Design review of a minibinder against a RelE/ParE family toxin

The target is a bacterial toxin of the RelE/ParE family, from a type II toxin-antitoxin system. Its binding site combines helical surface with loops, including the stretch at the C-terminal end of the sequence shown.

Target sequence: MQRWKIAFYENEDGNYPVQDYLFDGKNETDFIVIFNVIQRLSRIGQYLLDTNMAKRLGGDLYELRKNRHRIIYAQDGDRFILLSAFLKKTQKTPTKELIRAKKHLEKYRKTGKCLEFNIPDSR

Starting binder sequence: METEEERRERLLREALSKELPELLKEMREDGASPQLMLRAVEIWLRAVETGDAAEFYRFMRDYRASQ

Predicted starting complex, target first:
């Protein structure tokens, strides 16, 4: 089975907004289960949309979902770029989060800068 | 009835689930780079998938010795 590449978007300051979110101390108890969802995205790609772990947001944007955590991502060939992350407060993804993710995607498309996440292949 | 091998694997997963959050907290407080912290997660995932944590415990030991 083909493995999909996963990467964290790198901003202009050289930081990684999604990684920073995951490693924030207040998210400490949940990051293991969030990384397991990212691993599943790498394994089966957009077939994850057939589950409750991912949702199409419209345009080129998609959302990983676990507990109250949300990670907005986009597909770039055989790679998924993790653009932004937030805690769910409402049923719908807030407009400000969509705008943020779109800006990150535009910057990613111009710079190509990211941090690759090397996920082991499990058979 | 759980085999000895199944019990060892279960206990290993339980230990690994406690070890990673503690290591990441330590690394964050030490100011470790994003690349190094992500590498810790990568090695941890490999340990969980294979049931062989030797690489993960070596990484932890080497990291702590370097601080």
């Amino acid at each position: 089975m083909q493995r999909w590449k996963i990467a964290f978007y790198e901003n202009e300051d050289g930081n990684y907004p999604v990684q920073d979110y995951l490693f924030d101390g207040k998210n400490e108890t949940d990051f293991i289960v969030i990384f397991n969802v990212i691993q599943r995205l790498s394994r089966i790609g957009q077939y994850l949309l057939d589950t409750n772990m991912a949702k199409r947001l419209g345009g080129d944007l998609y959302e990983l979902r676990k507990n109250r955590h949300r990670i907005i991502y986009a597909q770039d060939g055989d790679r998924f770029i993790l653009l932004s992350a937030f805690l769910k407060k409402t049923q719908k993804t807030p407009t400000k989060e969509l705008i943020r993710a779109k800006k990150h995607l535009e910057k990613y498309r111009k710079t190509g800068k990211c941090l690759e996440f090397n996920i082991p292949d499990s058979r | 009835m759980e085999t000895e091998e199944e019990r060892r694997e279960r206990l290993l997963r339980e230990a690994l689930s406690k070890e990673l959050p503690e290591l990441l907290k330590e690394m964050r407080e030490d100011g470790a780079s994003p690349q190094l912290m992500l590498r810790a997660v990568e090695i941890w995932l490999r340990a969980v998938e294979t049931g062989d944590a030797a690489e993960f415990y070596r990484f932890m030991r080497d990291y702590r010795a370097s601080q």

The site includes the nonpolar target residues F8, F23, F31, I32, F35, L115, F117 and P120, along with the more polar Y16, Q19, E28, Q39, R43 and N118. The 67-residue binder meets it with two helices. The first lies against target F23, F31 and I32, and the second runs from target Y16 past F117 to Q39. All structures and outcomes here are computed predictions, and none has been measured in an experiment. Each trial is made from, and compared with, the best design so far, called the parent.

Trial 1 makes E42R in the second helix, and the variant is predicted to bind far more weakly. In the parent, binder E42 rests against target F117 and N118 and forms a hydrogen bond to the N118 backbone. With arginine, the binder cannot be placed reliably on the target. A carboxylate can accept a hydrogen bond from a backbone amide and arginine cannot, so the mutation probably removes an anchor, although the reversed charge may also matter.

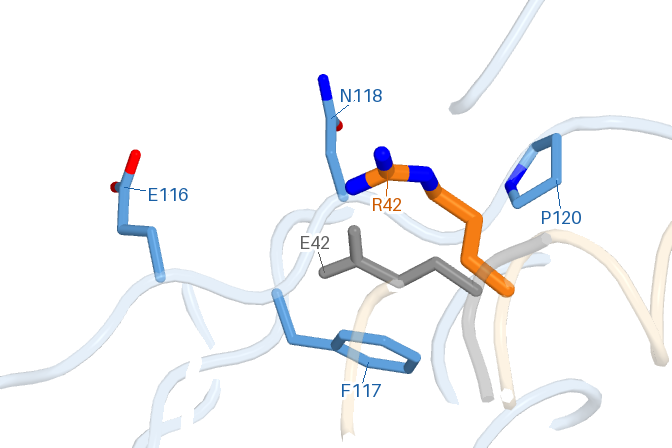
E42R with target F117, N118 and P120, showing the old side chain in gray, the new one in orange and target residues in blue. Only one of the repeated predictions is pictured each time, with dashes for its possible hydrogen bonds; the text follows the consensus of the predictions, so the two can differ.

Trial 2 makes R13K in the first helix, and predicted binding is essentially unchanged. Neither side chain has a consistent contact with the target, and the positive charge is preserved. Elsewhere, binder Q35 loses contact with target L115 at no evident cost. The parent stays.

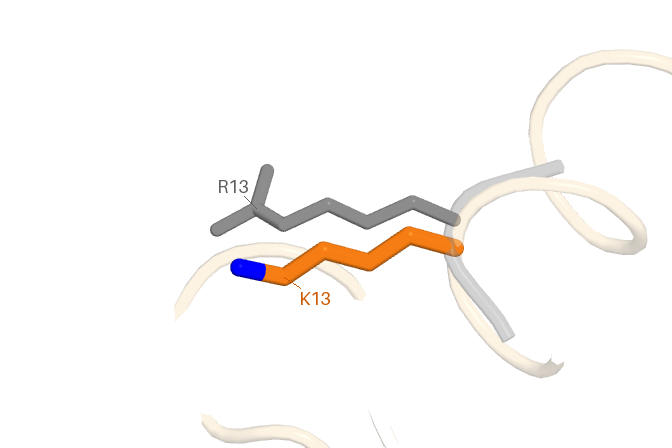
R13K, with no target residue near enough to be drawn.

Trial 3 combines R13K and R28K in the first helix with L45M in the second, and is predicted to bind more tightly. Binder K13 remains outside the interface. K28 keeps the arginine's hydrogen bond to the backbone of target F23 and also lies against that residue. Where L45 touched target F117 and P120, M45 reaches F35 and I119 as well. The flexible, unbranched methionine plausibly fits this nonpolar patch better, but neither it nor K28 is tried alone, so the gain belongs to the combination. All three mutations enter the new parent.

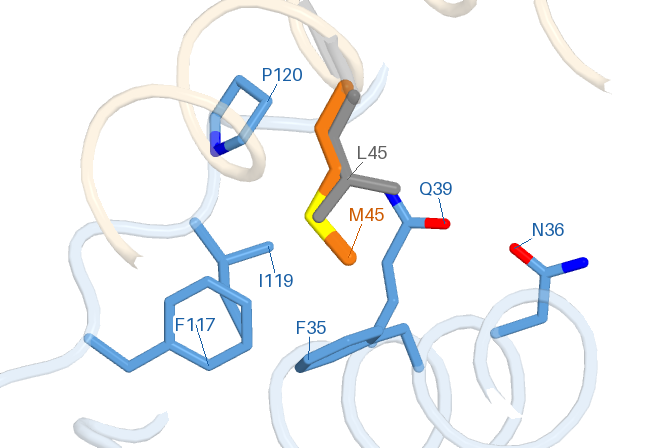
L45M among target F35, Q39, F117, I119 and P120.

In trial 4, L38V in the second helix reduces predicted binding. Binder L38 sits among target F8, L115 and F117. Valine keeps these neighbors and adds Q19 and F23, while other contacts shift, including the loss of a hydrogen bond from binder Q35 to target Y16. The shorter, beta-branched side chain may fill the space less well and make the helix settle differently. Leucine is retained.

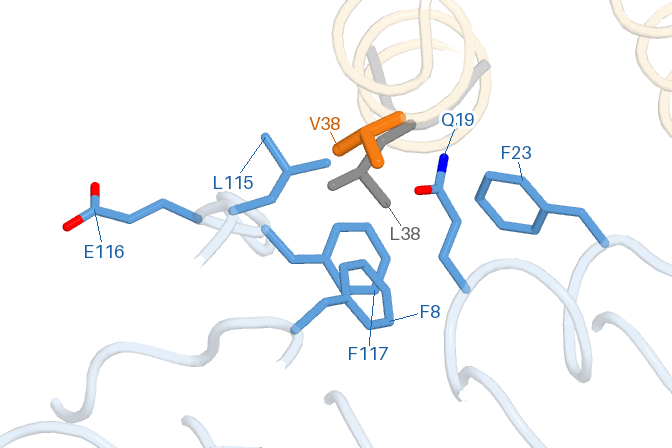
L38V with target F8, Q19, F23, L115 and F117.

Trial 5 tries L38F, which is predicted to destabilize the complex relative to the parent. The ring keeps leucine's partners and extends to target Q19, F23 and F35, but the bond between binder Q35 and target Y16 again disappears. Since a smaller and a larger residue both fall short, shape probably matters more here than the number of neighbors touched.

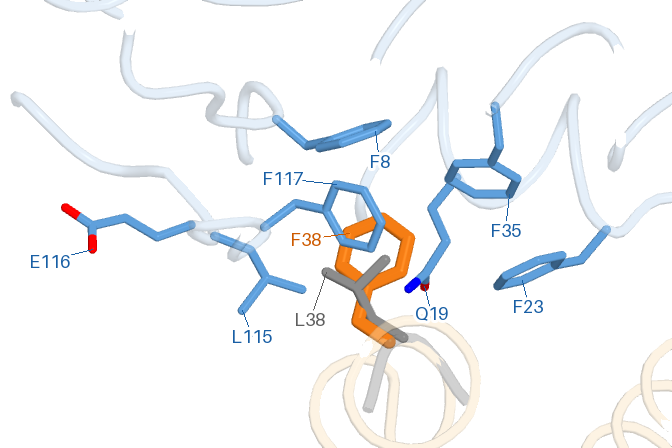
L38F surrounded by target F8, Q19, F23, F35, L115 and F117.

Trial 6 introduces S17A in the first helix, and the predicted effect is neutral. Serine and alanine both only graze target I32, so the hydroxyl appears to contribute little. The mutation is not carried forward.

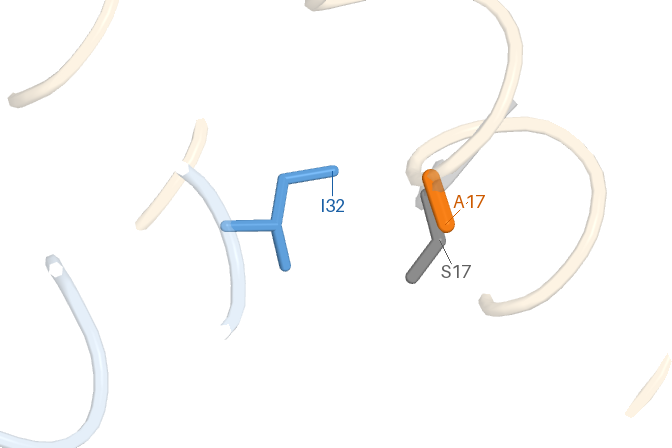
S17A beside target I32.

Trial 7 brings together M37K, L38V and E49A, all in the second helix, and is about level with the parent by the score. Binder K37 lies against target F23 as methionine did, and V38 adds F23 to leucine's partners. A49 gives up the glutamate's hydrogen bond to target Q39 and its salt bridge with R43. The contacts do not explain why this set breaks even when L38V alone is unfavorable. Some compensation is possible, but its source is not isolated, and the parent stays.

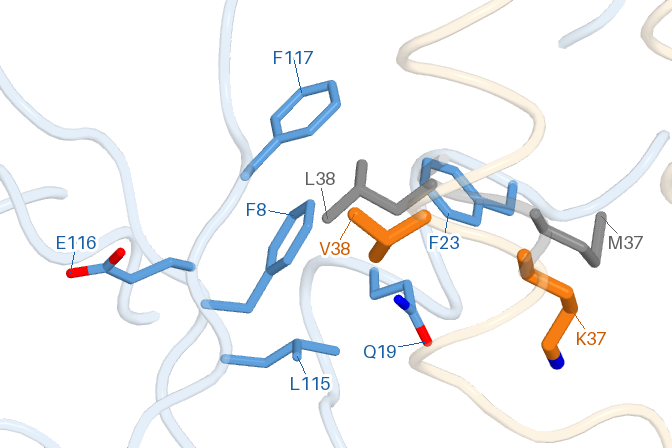
L38V and M37K near target F8, Q19, F23, L115 and F117.

Trial 8 makes E42R in the current parent, and predicted binding is sharply reduced. The glutamate again starts out against target F117 and bonded to the N118 backbone, and the arginine variant again has no dependable bound arrangement. The mutations adopted in trial 3 evidently cannot make up for this change.

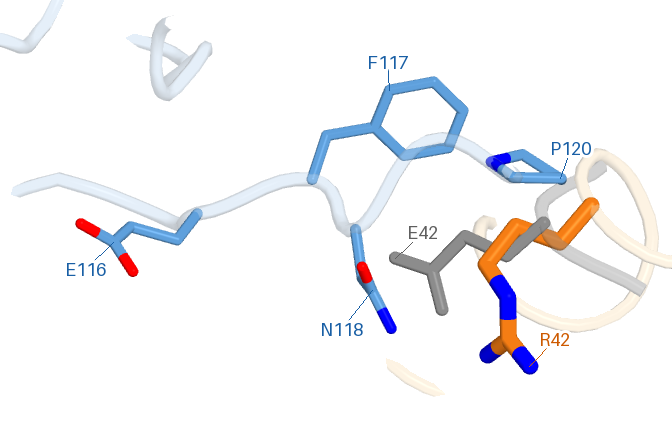
E42R next to target E116, F117, N118 and P120.

Trial 9 makes P21V in the first helix and is predicted to stabilize the complex. Valine contacts target F31 and I32, just as proline did. The new interactions appear elsewhere: binder K25 forms a salt bridge with target E28, and binder M45 reaches target Q39. Proline lacks the backbone NH used in helical hydrogen bonding, so replacing it may make the helix more regular while keeping a nonpolar group at the interface. This variant becomes the parent.

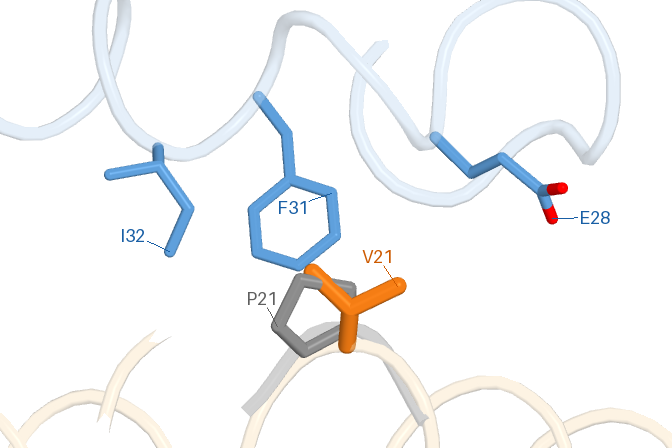
P21V with target E28, F31 and I32.

Trial 10 tests M37K alone and leaves predicted binding about the same. Lysine maintains the contact with target F23, probably because its hydrocarbon stem can stand in for methionine. The hydrogen bond from the backbone of binder P34 to target Q19 is lost without a clear penalty. The parent keeps M37.

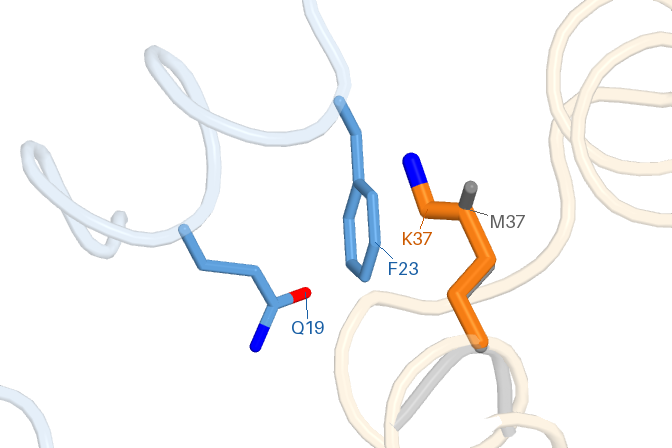
M37K beside target Q19 and F23.

Trial 11 applies L38V to the parent that now carries V21, and the predicted effect is negative. Valine still touches target F8, L115 and F117 and adds Q19, with no losses elsewhere. The contacts alone therefore do not explain the result, though it agrees with trial 4 and with the idea that leucine fits more snugly.

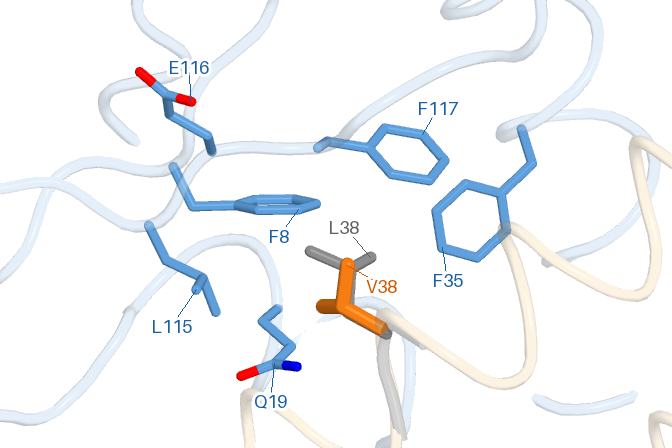
L38V among target F8, Q19, F35, L115 and F117.

Trial 12 makes V41A in the second helix, giving a variant predicted to bind more weakly. Binder V41 touches the aromatic target residues F23, F35 and F117, whereas alanine reaches only F35. Binder W44 gains a contact with target F35, and binder M45 loses its contact with Q39. Removing two methyl groups likely leaves a gap between the rings, and valine stays.

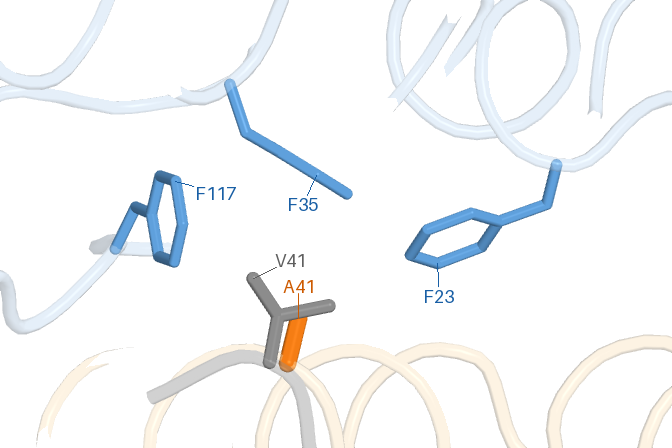
V41A with target F23, F35 and F117.

Trial 13 combines V21N, L38F and E42K, and is far inferior by the score. In the parent, these positions supply the nonpolar contacts with target F31 and I32, the fit among F8, L115 and F117, and the hydrogen bond to the N118 backbone. The variant's placement is too uncertain for new contacts to be described. E42K resembles the earlier charge reversals and L38F is unfavorable alone, but the loss cannot be divided among the three mutations. None is kept.

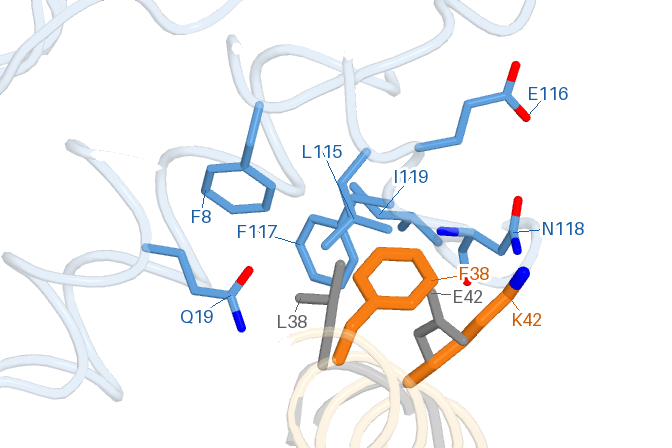
L38F and E42K, laid onto the parent's pose, with target F8, L115, F117 and N118.

Trial 14 places L24D in the first helix and is predicted to destabilize the complex greatly. Binder L24 lies against target F23 and F31, and aspartate stays beside the same rings. Binder K28 picks up a hydrogen bond to the target F23 backbone, while binder Q35 loses its bond to target Y16. The likely cost is that a charged carboxylate is shielded from water by aromatic groups that cannot offset its charge.

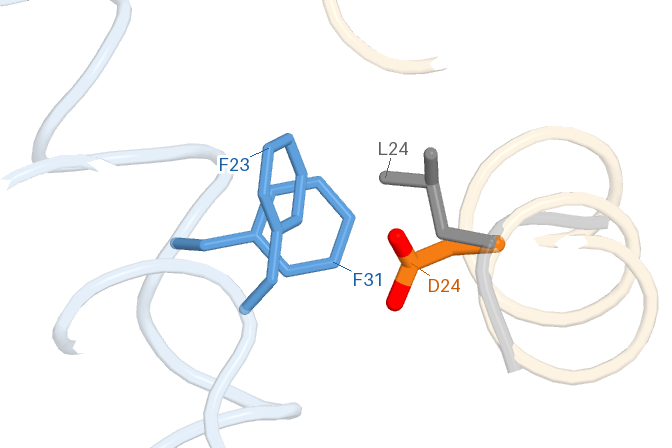
L24D beside target F23 and F31.

With L38T in trial 15, predicted binding is reduced. Threonine forms a hydrogen bond to target Q19 and still touches F117, but it loses leucine's contacts with F8 and L115. Binder M45 also parts from target Q39. The new polar bond apparently does not repay the lost nonpolar contact, so the parent is unchanged.

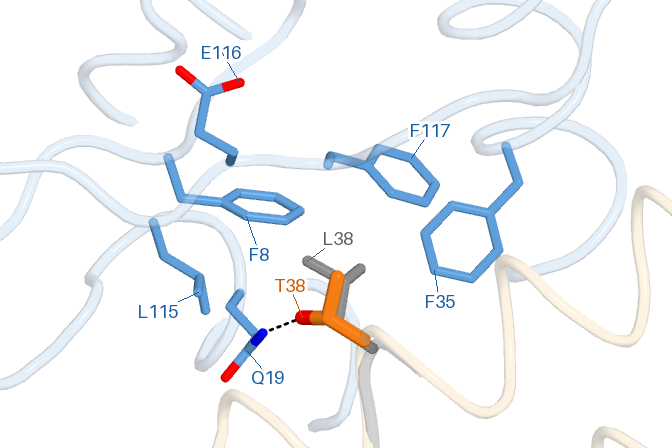
L38T with target F8, Q19, L115 and F117.

Trial 16 makes P34W near the start of the second helix, and the variant is predicted to bind more weakly. Proline rests against target Y16, and its backbone forms a hydrogen bond to Q19. Tryptophan spreads across target F8, Y16, Q19, L22, F23 and L115 but lacks that bond. Binder V21 also loses target F31, binder V41 loses target F23, and binder Q35 loses its bond to target Y16. The bulky ring may gain its contacts by displacing the rest of the binder. Proline is retained.

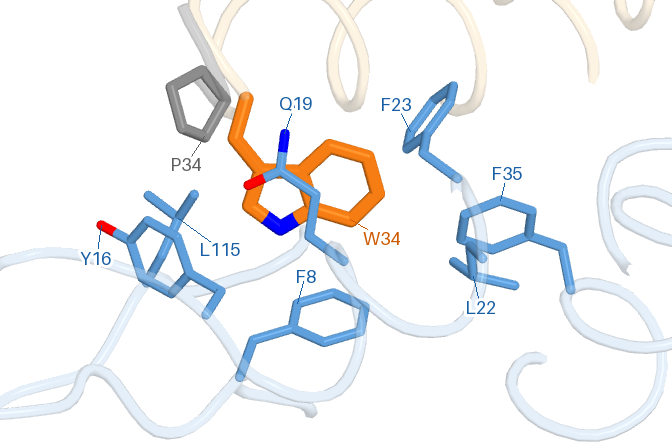
P34W with target F8, Y16, Q19, L22, F23 and L115.

Trial 17 makes L24T, and predicted binding is improved. Threonine keeps leucine's contacts with target F23 and F31, while the salt bridge from binder K25 to target E28 is lost, so the contacts do not account for the gain. A compact, uncharged side chain with a methyl group may sit more comfortably against the rings. If so, aspartate's difficulty is more likely its charge than its size. The mutation is kept.

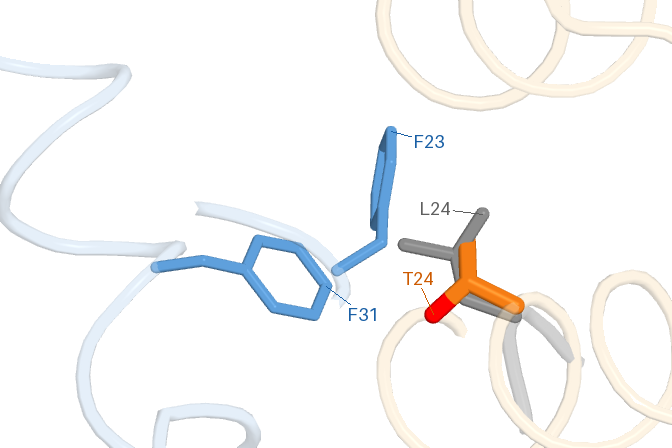
L24T beside target F23 and F31.

The best design is the one from trial 17, which carries R13K, P21V, L24T, R28K and L45M. It is predicted to bind far more tightly than the starting design, and its interface is modelled with confidence.

Final binder sequence: METEEERRERLLKEALSKELVELTKEMKEDGASPQLMLRAVEIWMRAVETGDAAEFYRFMRDYRASQ

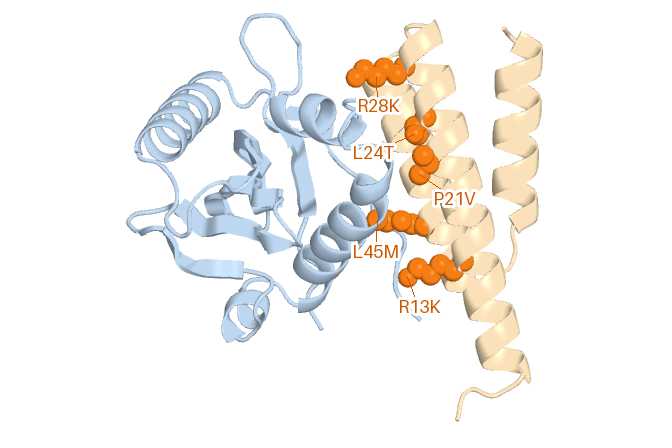
The whole final complex, with the target in pale blue, the binder in pale orange and the side chains that differ from the start as orange spheres.

Against this target, the predictions favor a second helix with closely fitted nonpolar side chains and a polar anchor. That means leucine at binder position 38 for target F8, L115 and F117, valine at 41 for target F23, F35 and F117, and glutamate at 42 for the backbone of target N118. Methionine at 45 and lysine at 28 belong to the favored design, although their support comes only from a combined change. On the first helix, the predictions prefer valine to proline at 21, facing target F31 and I32, and threonine to leucine at 24, facing target F23 and F31. Binder positions 13, 17 and 37 tolerate the substitutions tried.

The predictions argue most strongly against a positive residue at binder position 42 and a carboxylate at 24. They also disfavor alanine at 41, tryptophan in place of proline at 34, and valine, threonine or phenylalanine at 38. Side chains that suit the space among the target's aromatic rings appear to be favored over those that simply touch more of it.